Design review: a minibinder for a Clostridium baseplate J/gp47 family protein

The starting design is a 71-residue minibinder that lays its first strand along an exposed strand of the target, a baseplate J/gp47 family protein from Clostridium sp. JS66. All structures and binding outcomes here are computed predictions, not measurements.

Target sequence: MFLNDKTIRPLTDKVEVKAPLTVSYSINLTYYISNDNLGMIERIQNEVNTAIQDFILWQKSKIGRDINPSILISNIVSAGASRADVISPIFTSLADNQVASLNTTTINYGGTIYG

Starting design: VNLSNLPPHPQYLIIISLKKDSISKKDLKRSFKRAIKIAKELLRRFGAKEFNIIIKSLDGEVKKFEVELEN

Binder Leu13, Ile15 and Ser17 form backbone hydrogen bonds with target Lys18, Glu16 and Lys14. The binder's N-terminal loop, first strand and helix cover target Val15, Val17 and Ala19, while its Gln11, Leu13 and Asn52 surround target Ile63. Salt bridges link binder Arg30, Lys64 and Glu66 to target Asp13, Asp96 and Lys62, respectively. Each step mutates the binder and is compared with the baseline, the best design so far.

Step 1. In the model, tryptophan in place of Tyr12, leucine in place of Ile16 and glutamine in place of both Arg34 and Asn52 appear to compromise binding. The larger ring at 12 trades target Val17 for Lys18, and Gln34 only grazes target Val15. The other two keep their partners, so poorer coverage of the valines is a plausible cause.

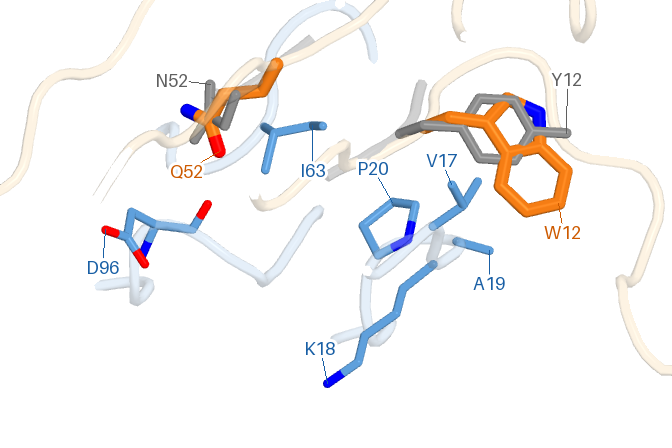
Trp12 and Gln52 near target Val17, Lys18, Ala19 and Ile63, with old side chains gray, new ones orange and target residues blue. Throughout, dashed lines are the polar contacts of just the one model drawn; the text follows the consensus of the predictions, so the two can differ.

Step 2. The sequence containing isoleucine in place of Leu13, aspartate in place of both Ser17 and Asn52, and asparagine in place of Lys19 is predicted to bind more tightly. Where lysine rested against target Thr12, Asn19 hydrogen-bonds to the backbone of target Leu11 and, through its own backbone, to Asp13. Ile13 adds target Pro20, and binder Ile14 reaches target Val17. No mutation is isolated, and all four enter the baseline.

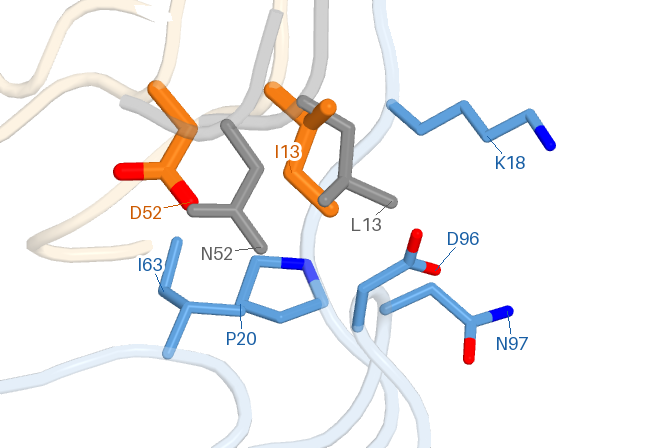
Ile13 and Asp52 near target Lys18, Pro20, Ile63 and Asn97.

Step 3. Computed for glutamine in place of Leu6: much weaker binding, with no reliable placement on the target. Leucine lies against target Val17 and Lys18, and a polar amide probably cannot supply the same hydrophobic cover.

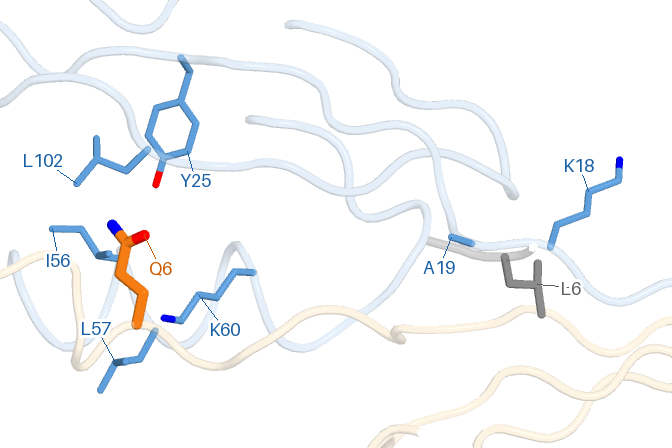
Gln6, overlaid on the baseline pose, near target Lys18, Ala19 and Leu57.

Step 4. Carrying leucine in place of Ile13, the binder forms a predicted interaction that roughly matches the baseline's. Leucine loses target Pro20 but keeps Ile63, Asn97 and the backbone bond to Lys18. Either isomer seems to fit, suggesting that the gain in step 2 comes from elsewhere. Ile13 stays.

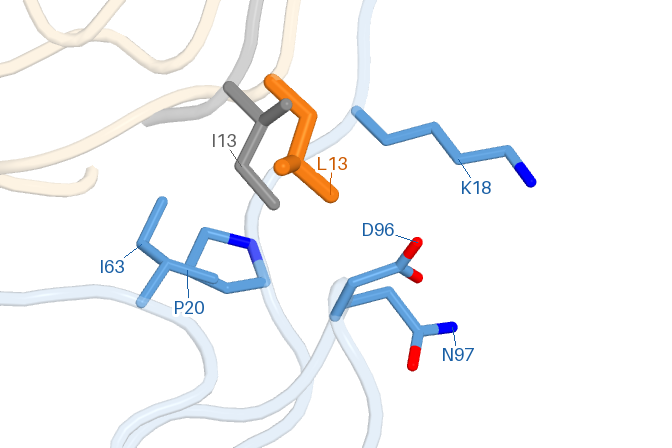
Leu13 near target Lys18, Pro20, Ile63 and Asn97.

Step 5. Asparagine in place of Gln11, tyrosine in place of Phe46, serine in place of Glu66 and proline in place of Glu70 yield a binder expected to grip less firmly. Ser66 gives up the salt bridge to target Lys62, while Asn11 keeps glutamine's partners, and positions 46 and 70 make no lasting contact. The bridge is the visible loss, but its role is not isolated.

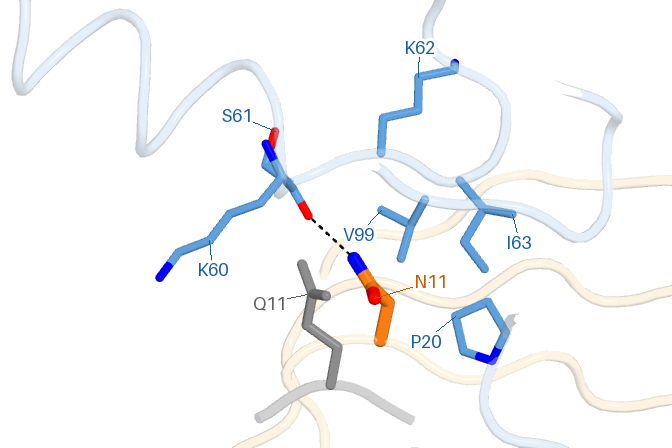
Asn11 near target Lys60 and Ile63.

Step 6. In the model, glutamine in place of Glu50 appears to boost binding, and it joins the baseline. Glutamate brushes target Ser61; glutamine brushes Lys60 too. These faint contacts explain little, though a neutral amide may sit more easily than a carboxylate beside this loop.

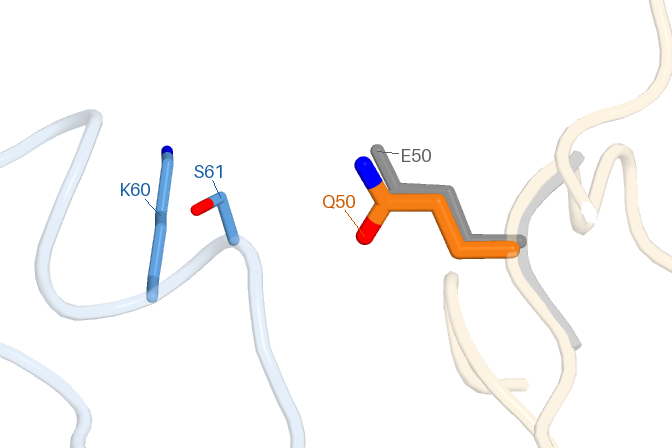
Gln50 near target Lys60 and Ser61.

Step 7. The sequence containing asparagine in place of Gln11, now alone, is predicted to bind more loosely. The shorter amide keeps target Ile63 and the Lys60 backbone bond, and adds a bond to Ser61. Binder Gln50 gains target Lys62 and the Ile63 backbone, while binder Leu42 leaves target Val17. The contacts give no clear reason for the decline.

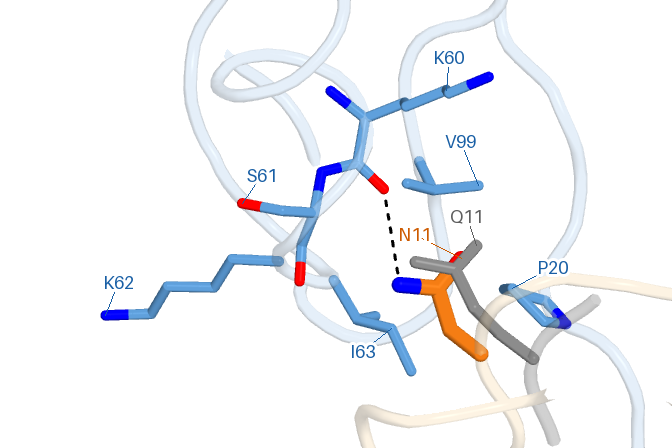
Asn11 near target Lys60, Ser61 and Ile63.

Step 8. Computed for leucine in place of Val1, lysine in place of Leu3, glutamine in place of Pro7 and glycine in place of Arg34: much weaker binding and no dependable pose. Lys3 puts a charge where leucine covers target Val17, and Gly34 removes a side chain from target Val15 and may loosen the helix. Either could contribute.

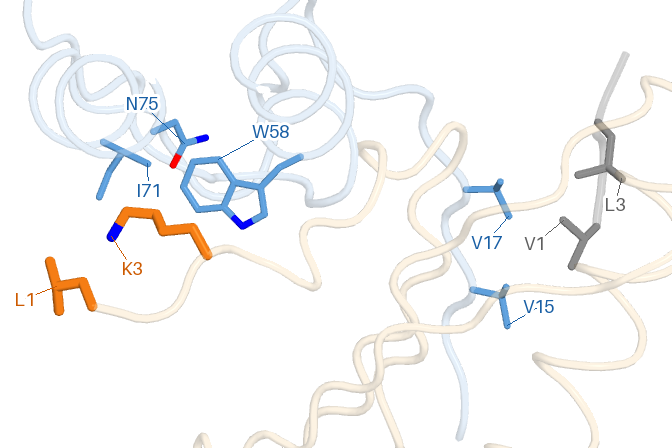
Leu1 and Lys3, overlaid on the baseline pose, near target Val15 and Val17.

Step 9. Carrying tyrosine in place of Phe46, the binder forms a predicted interaction about equal to the baseline's, so Phe46 stays. Neither ring consistently meets the target. Binder Leu58 gains target Pro10, and binder Leu42 again leaves target Val17, so that loss need not be costly.

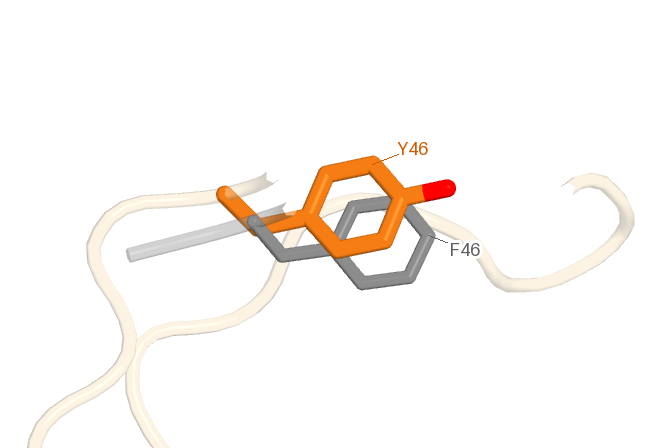
Tyr46, with no target residue close enough to draw.

Step 10. Isoleucine in place of Leu3, methionine in place of Ile14, leucine in place of Ile38 and tryptophan in place of Leu42 yield a binder expected to grip less firmly. Met14 and Trp42 still reach target Val17, but Ile3 shifts to target Ile56, and binder Arg34 loses target Val15. All four remain hydrophobic, so shape probably matters here too.

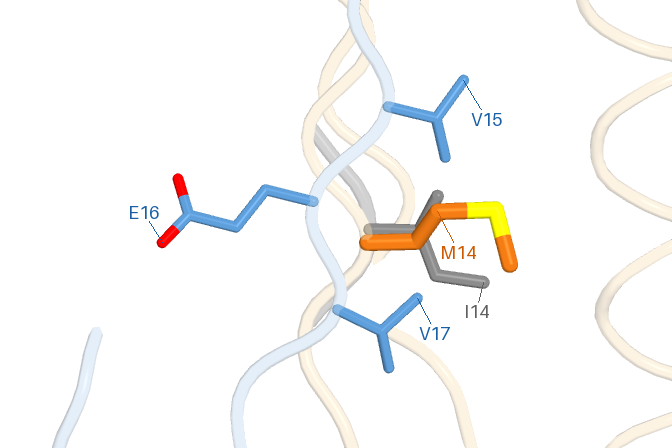
Met14 near target Val15, Glu16 and Val17.

Step 11. In the model, leucine in place of Gln11, glutamate in place of Asp17, serine in place of Arg34 and valine in place of Leu42 appear to compromise binding severely. Leu11 cannot make the side-chain hydrogen bond to the target's Lys60 backbone, and the smaller Ser34 and Val42 pull back from target Val15 and Val17. Glu17 keeps its strand pairing. The losses may add up.

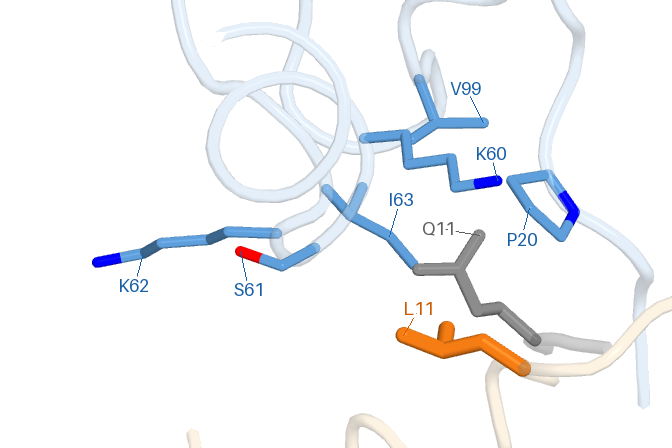
Leu11 near target Lys60 and Ile63.

Step 12. The sequence containing valine in place of Ile16 and glutamate in place of Asp17, Gln50 and Asp52 is predicted to bind more loosely. The longer Glu17 brings its charge near target Glu16, where repulsion is likely. Glu50 undoes step 6, and Glu52 keeps only slight contact with target Ile63. Val16 still meets target Val15.

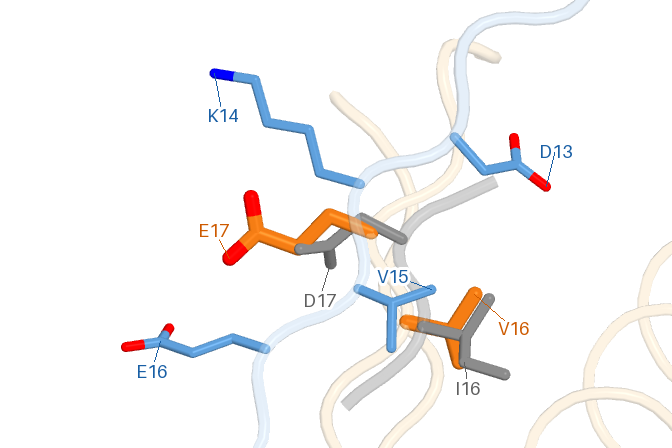
Val16 and Glu17 near target Lys14, Val15 and Glu16.

Step 13. Computed for aspartate in place of both Ser4 and Pro10, asparagine in place of Gln11 and serine in place of Glu66: tighter binding. Asn11 loses the backbone bond to target Lys60, and Ser66 the bridge to Lys62, but binder Gln50 engages target Lys62 and the Ile63 backbone, and binder Ile15 meets target Lys18. Asp10 skims target Lys60; Asp4 makes no lasting contact. Since Asn11 alone fares worse, its companions presumably make the difference, perhaps through attraction to target lysines. All four enter the baseline.

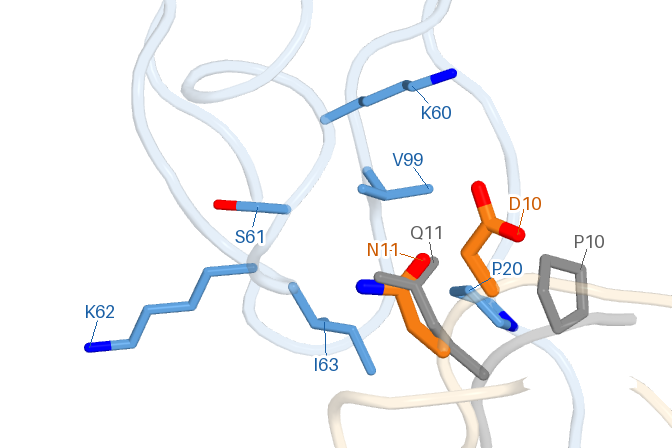
Asp10 and Asn11 near target Lys60, Lys62 and Ile63.

Step 14. Carrying tyrosine in place of His9, the binder forms a predicted interaction weaker than the baseline's. Histidine touches target Ala19 and Pro20, while tyrosine keeps only Ala19. The larger ring probably fits this corner less well.

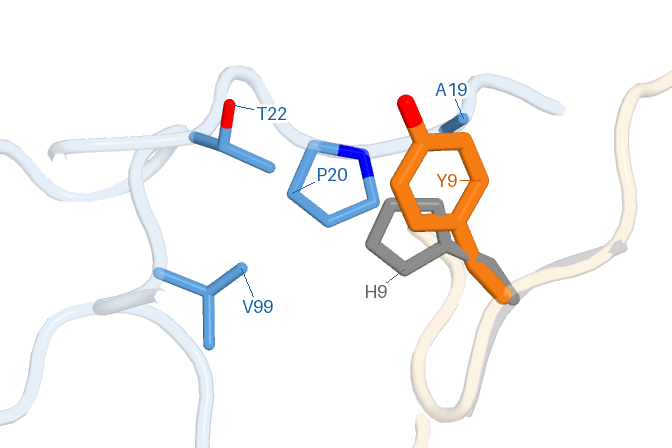
Tyr9 near target Ala19 and Pro20.

Step 15. Glutamate in place of both Leu6 and Ile14, glutamine in place of Ile13 and asparagine in place of Leu18 yield a binder expected to grip far less firmly, with no trustworthy pose. Charges replace hydrophobic side chains over target Val17, and an amide replaces the one against target Ile63. As in step 3, polarity seems ill suited to this surface.

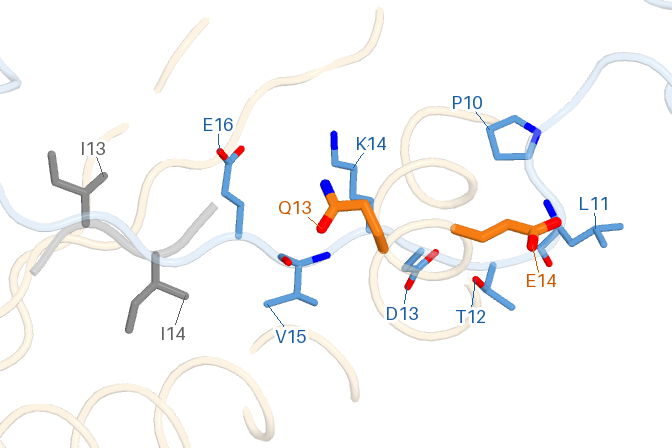
Gln13 and Glu14, overlaid on the baseline pose, with target residues Pro10 to Glu16.

Step 16. In the model, threonine in place of Asn19 appears to be neutral. It retains target Pro10, Thr12 and the backbone bond to Asp13, and exchanges the Leu11 hydrogen bond for another to Asp13. Either small polar residue seems to serve, and Asn19 stays.

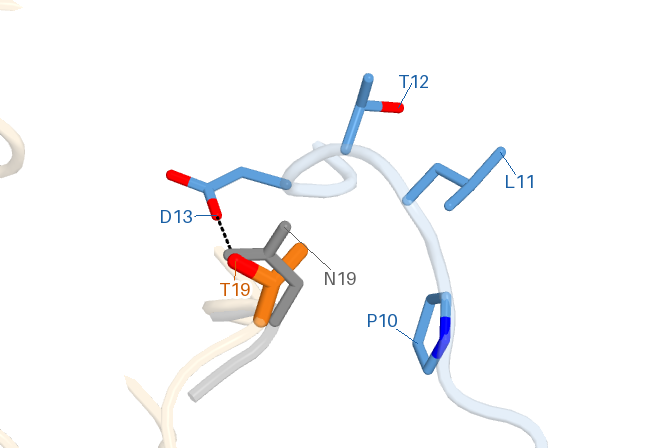
Thr19 near target Pro10, Leu11, Thr12 and Asp13.

Step 17. The sequence containing glutamate in place of Asp17, valine in place of Leu18, leucine in place of Gln50 and methionine in place of Leu58 is predicted to bind much more loosely. Leu50, lacking an amide, loses target Lys62 and the hydrogen bond to the Ile63 backbone. The other three keep their partners, but binder Asn19 loses target Leu11 and binder Leu42 loses target Val17. Lost hydrogen bonds at both ends of the site may be responsible.

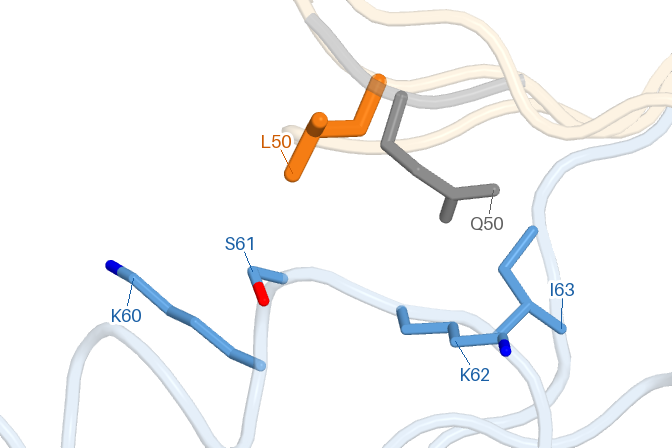
Leu50 near target Ser61, Lys62 and Ile63.

Step 18. Computed for arginine in place of Pro7, threonine in place of Ile15, valine in place of Leu18 and methionine in place of Arg30: weaker binding. Arg7 leaves target Ala19, and uncharged Met30 forfeits the salt bridge to target Asp13. Thr15 keeps its strand pairing but, along with binder Leu6, loses side-chain contact with target Lys18. Their shares cannot be separated.

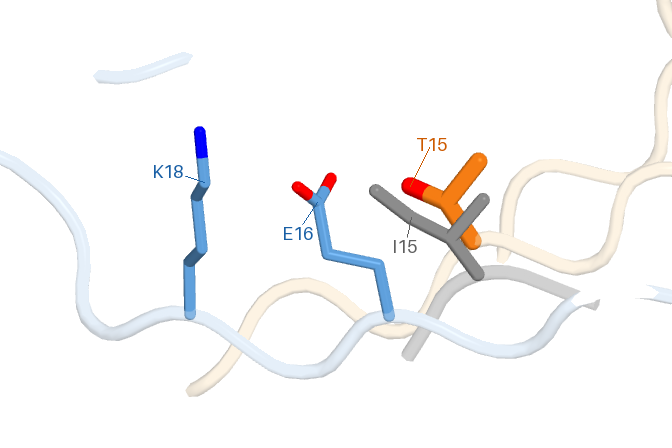
Thr15 near target Glu16 and Lys18.

Step 19. Carrying glycine in place of Leu3, phenylalanine in place of Leu6, alanine in place of Asp10 and asparagine in place of Leu18, the binder forms a predicted interaction far weaker than the baseline's and finds no convincing pose. Both loop leucines over target Val17 are gone, one stripped away and the other replaced by a bulky ring, which plausibly unseats the loop.

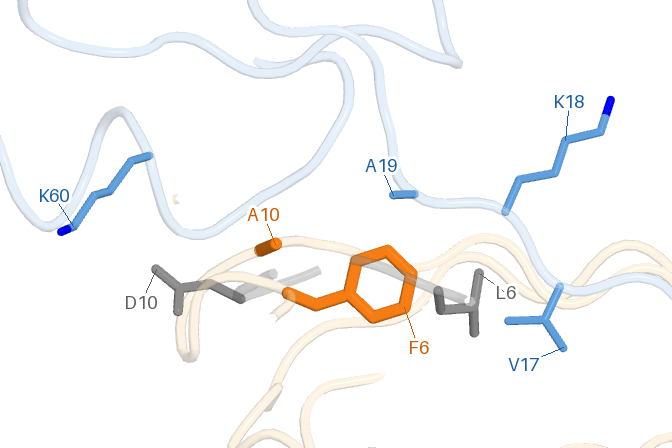
Phe6 and Ala10, overlaid on the baseline pose, near target Val17, Lys18, Ala19 and Lys60.

The best design combines steps 2, 6 and 13. It has a confidently modelled interface and is predicted to bind far better than the start.

Final design: VNLDNLPPHDNYIIIIDLNKDSISKKDLKRSFKRAIKIAKELLRRFGAKQFDIIIKSLDGEVKKFSVELEN

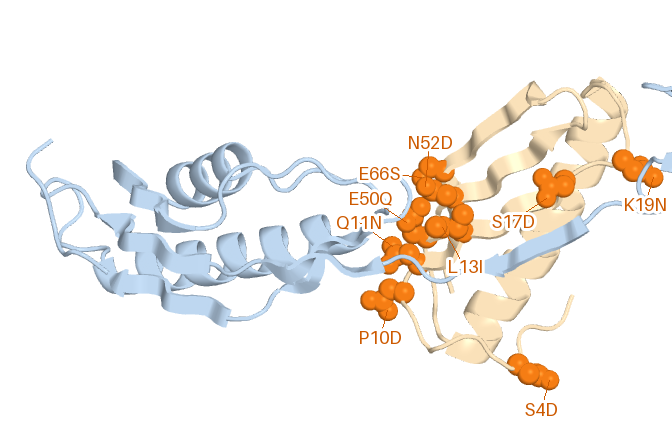
The final complex, with the target pale blue, the binder pale orange and side chains that differ from the start as orange spheres.

For this target, the predictions favor a binder strand paired with target Lys14, Glu16 and Lys18, and well-fitted cover over target Val15, Val17 and Ala19. Binder Leu3, Leu6, Tyr12, Ile14, Ile16 and Arg34 provide much of that cover, with the clearest evidence for Leu6. Binder position 13 accepts leucine or isoleucine against target Ile63, and position 9 prefers histidine to tyrosine.

At the edges, the predictions favor polar groups on the binder: asparagine or threonine at 19, and glutamine at 50 beside the target's Lys60 to Ile63 loop. The final model also pairs binder Asp21, Arg30 and Lys64 with target Arg9, Asp13 and Asp96, though no bridge is tested alone. The computed results argue against making the hydrophobic cover polar or reshaping it and, on evidence from combined mutations only, against glutamate at binder position 17 or a shortened side chain at 34. Binder Asn11 is favored only in the combination of step 13.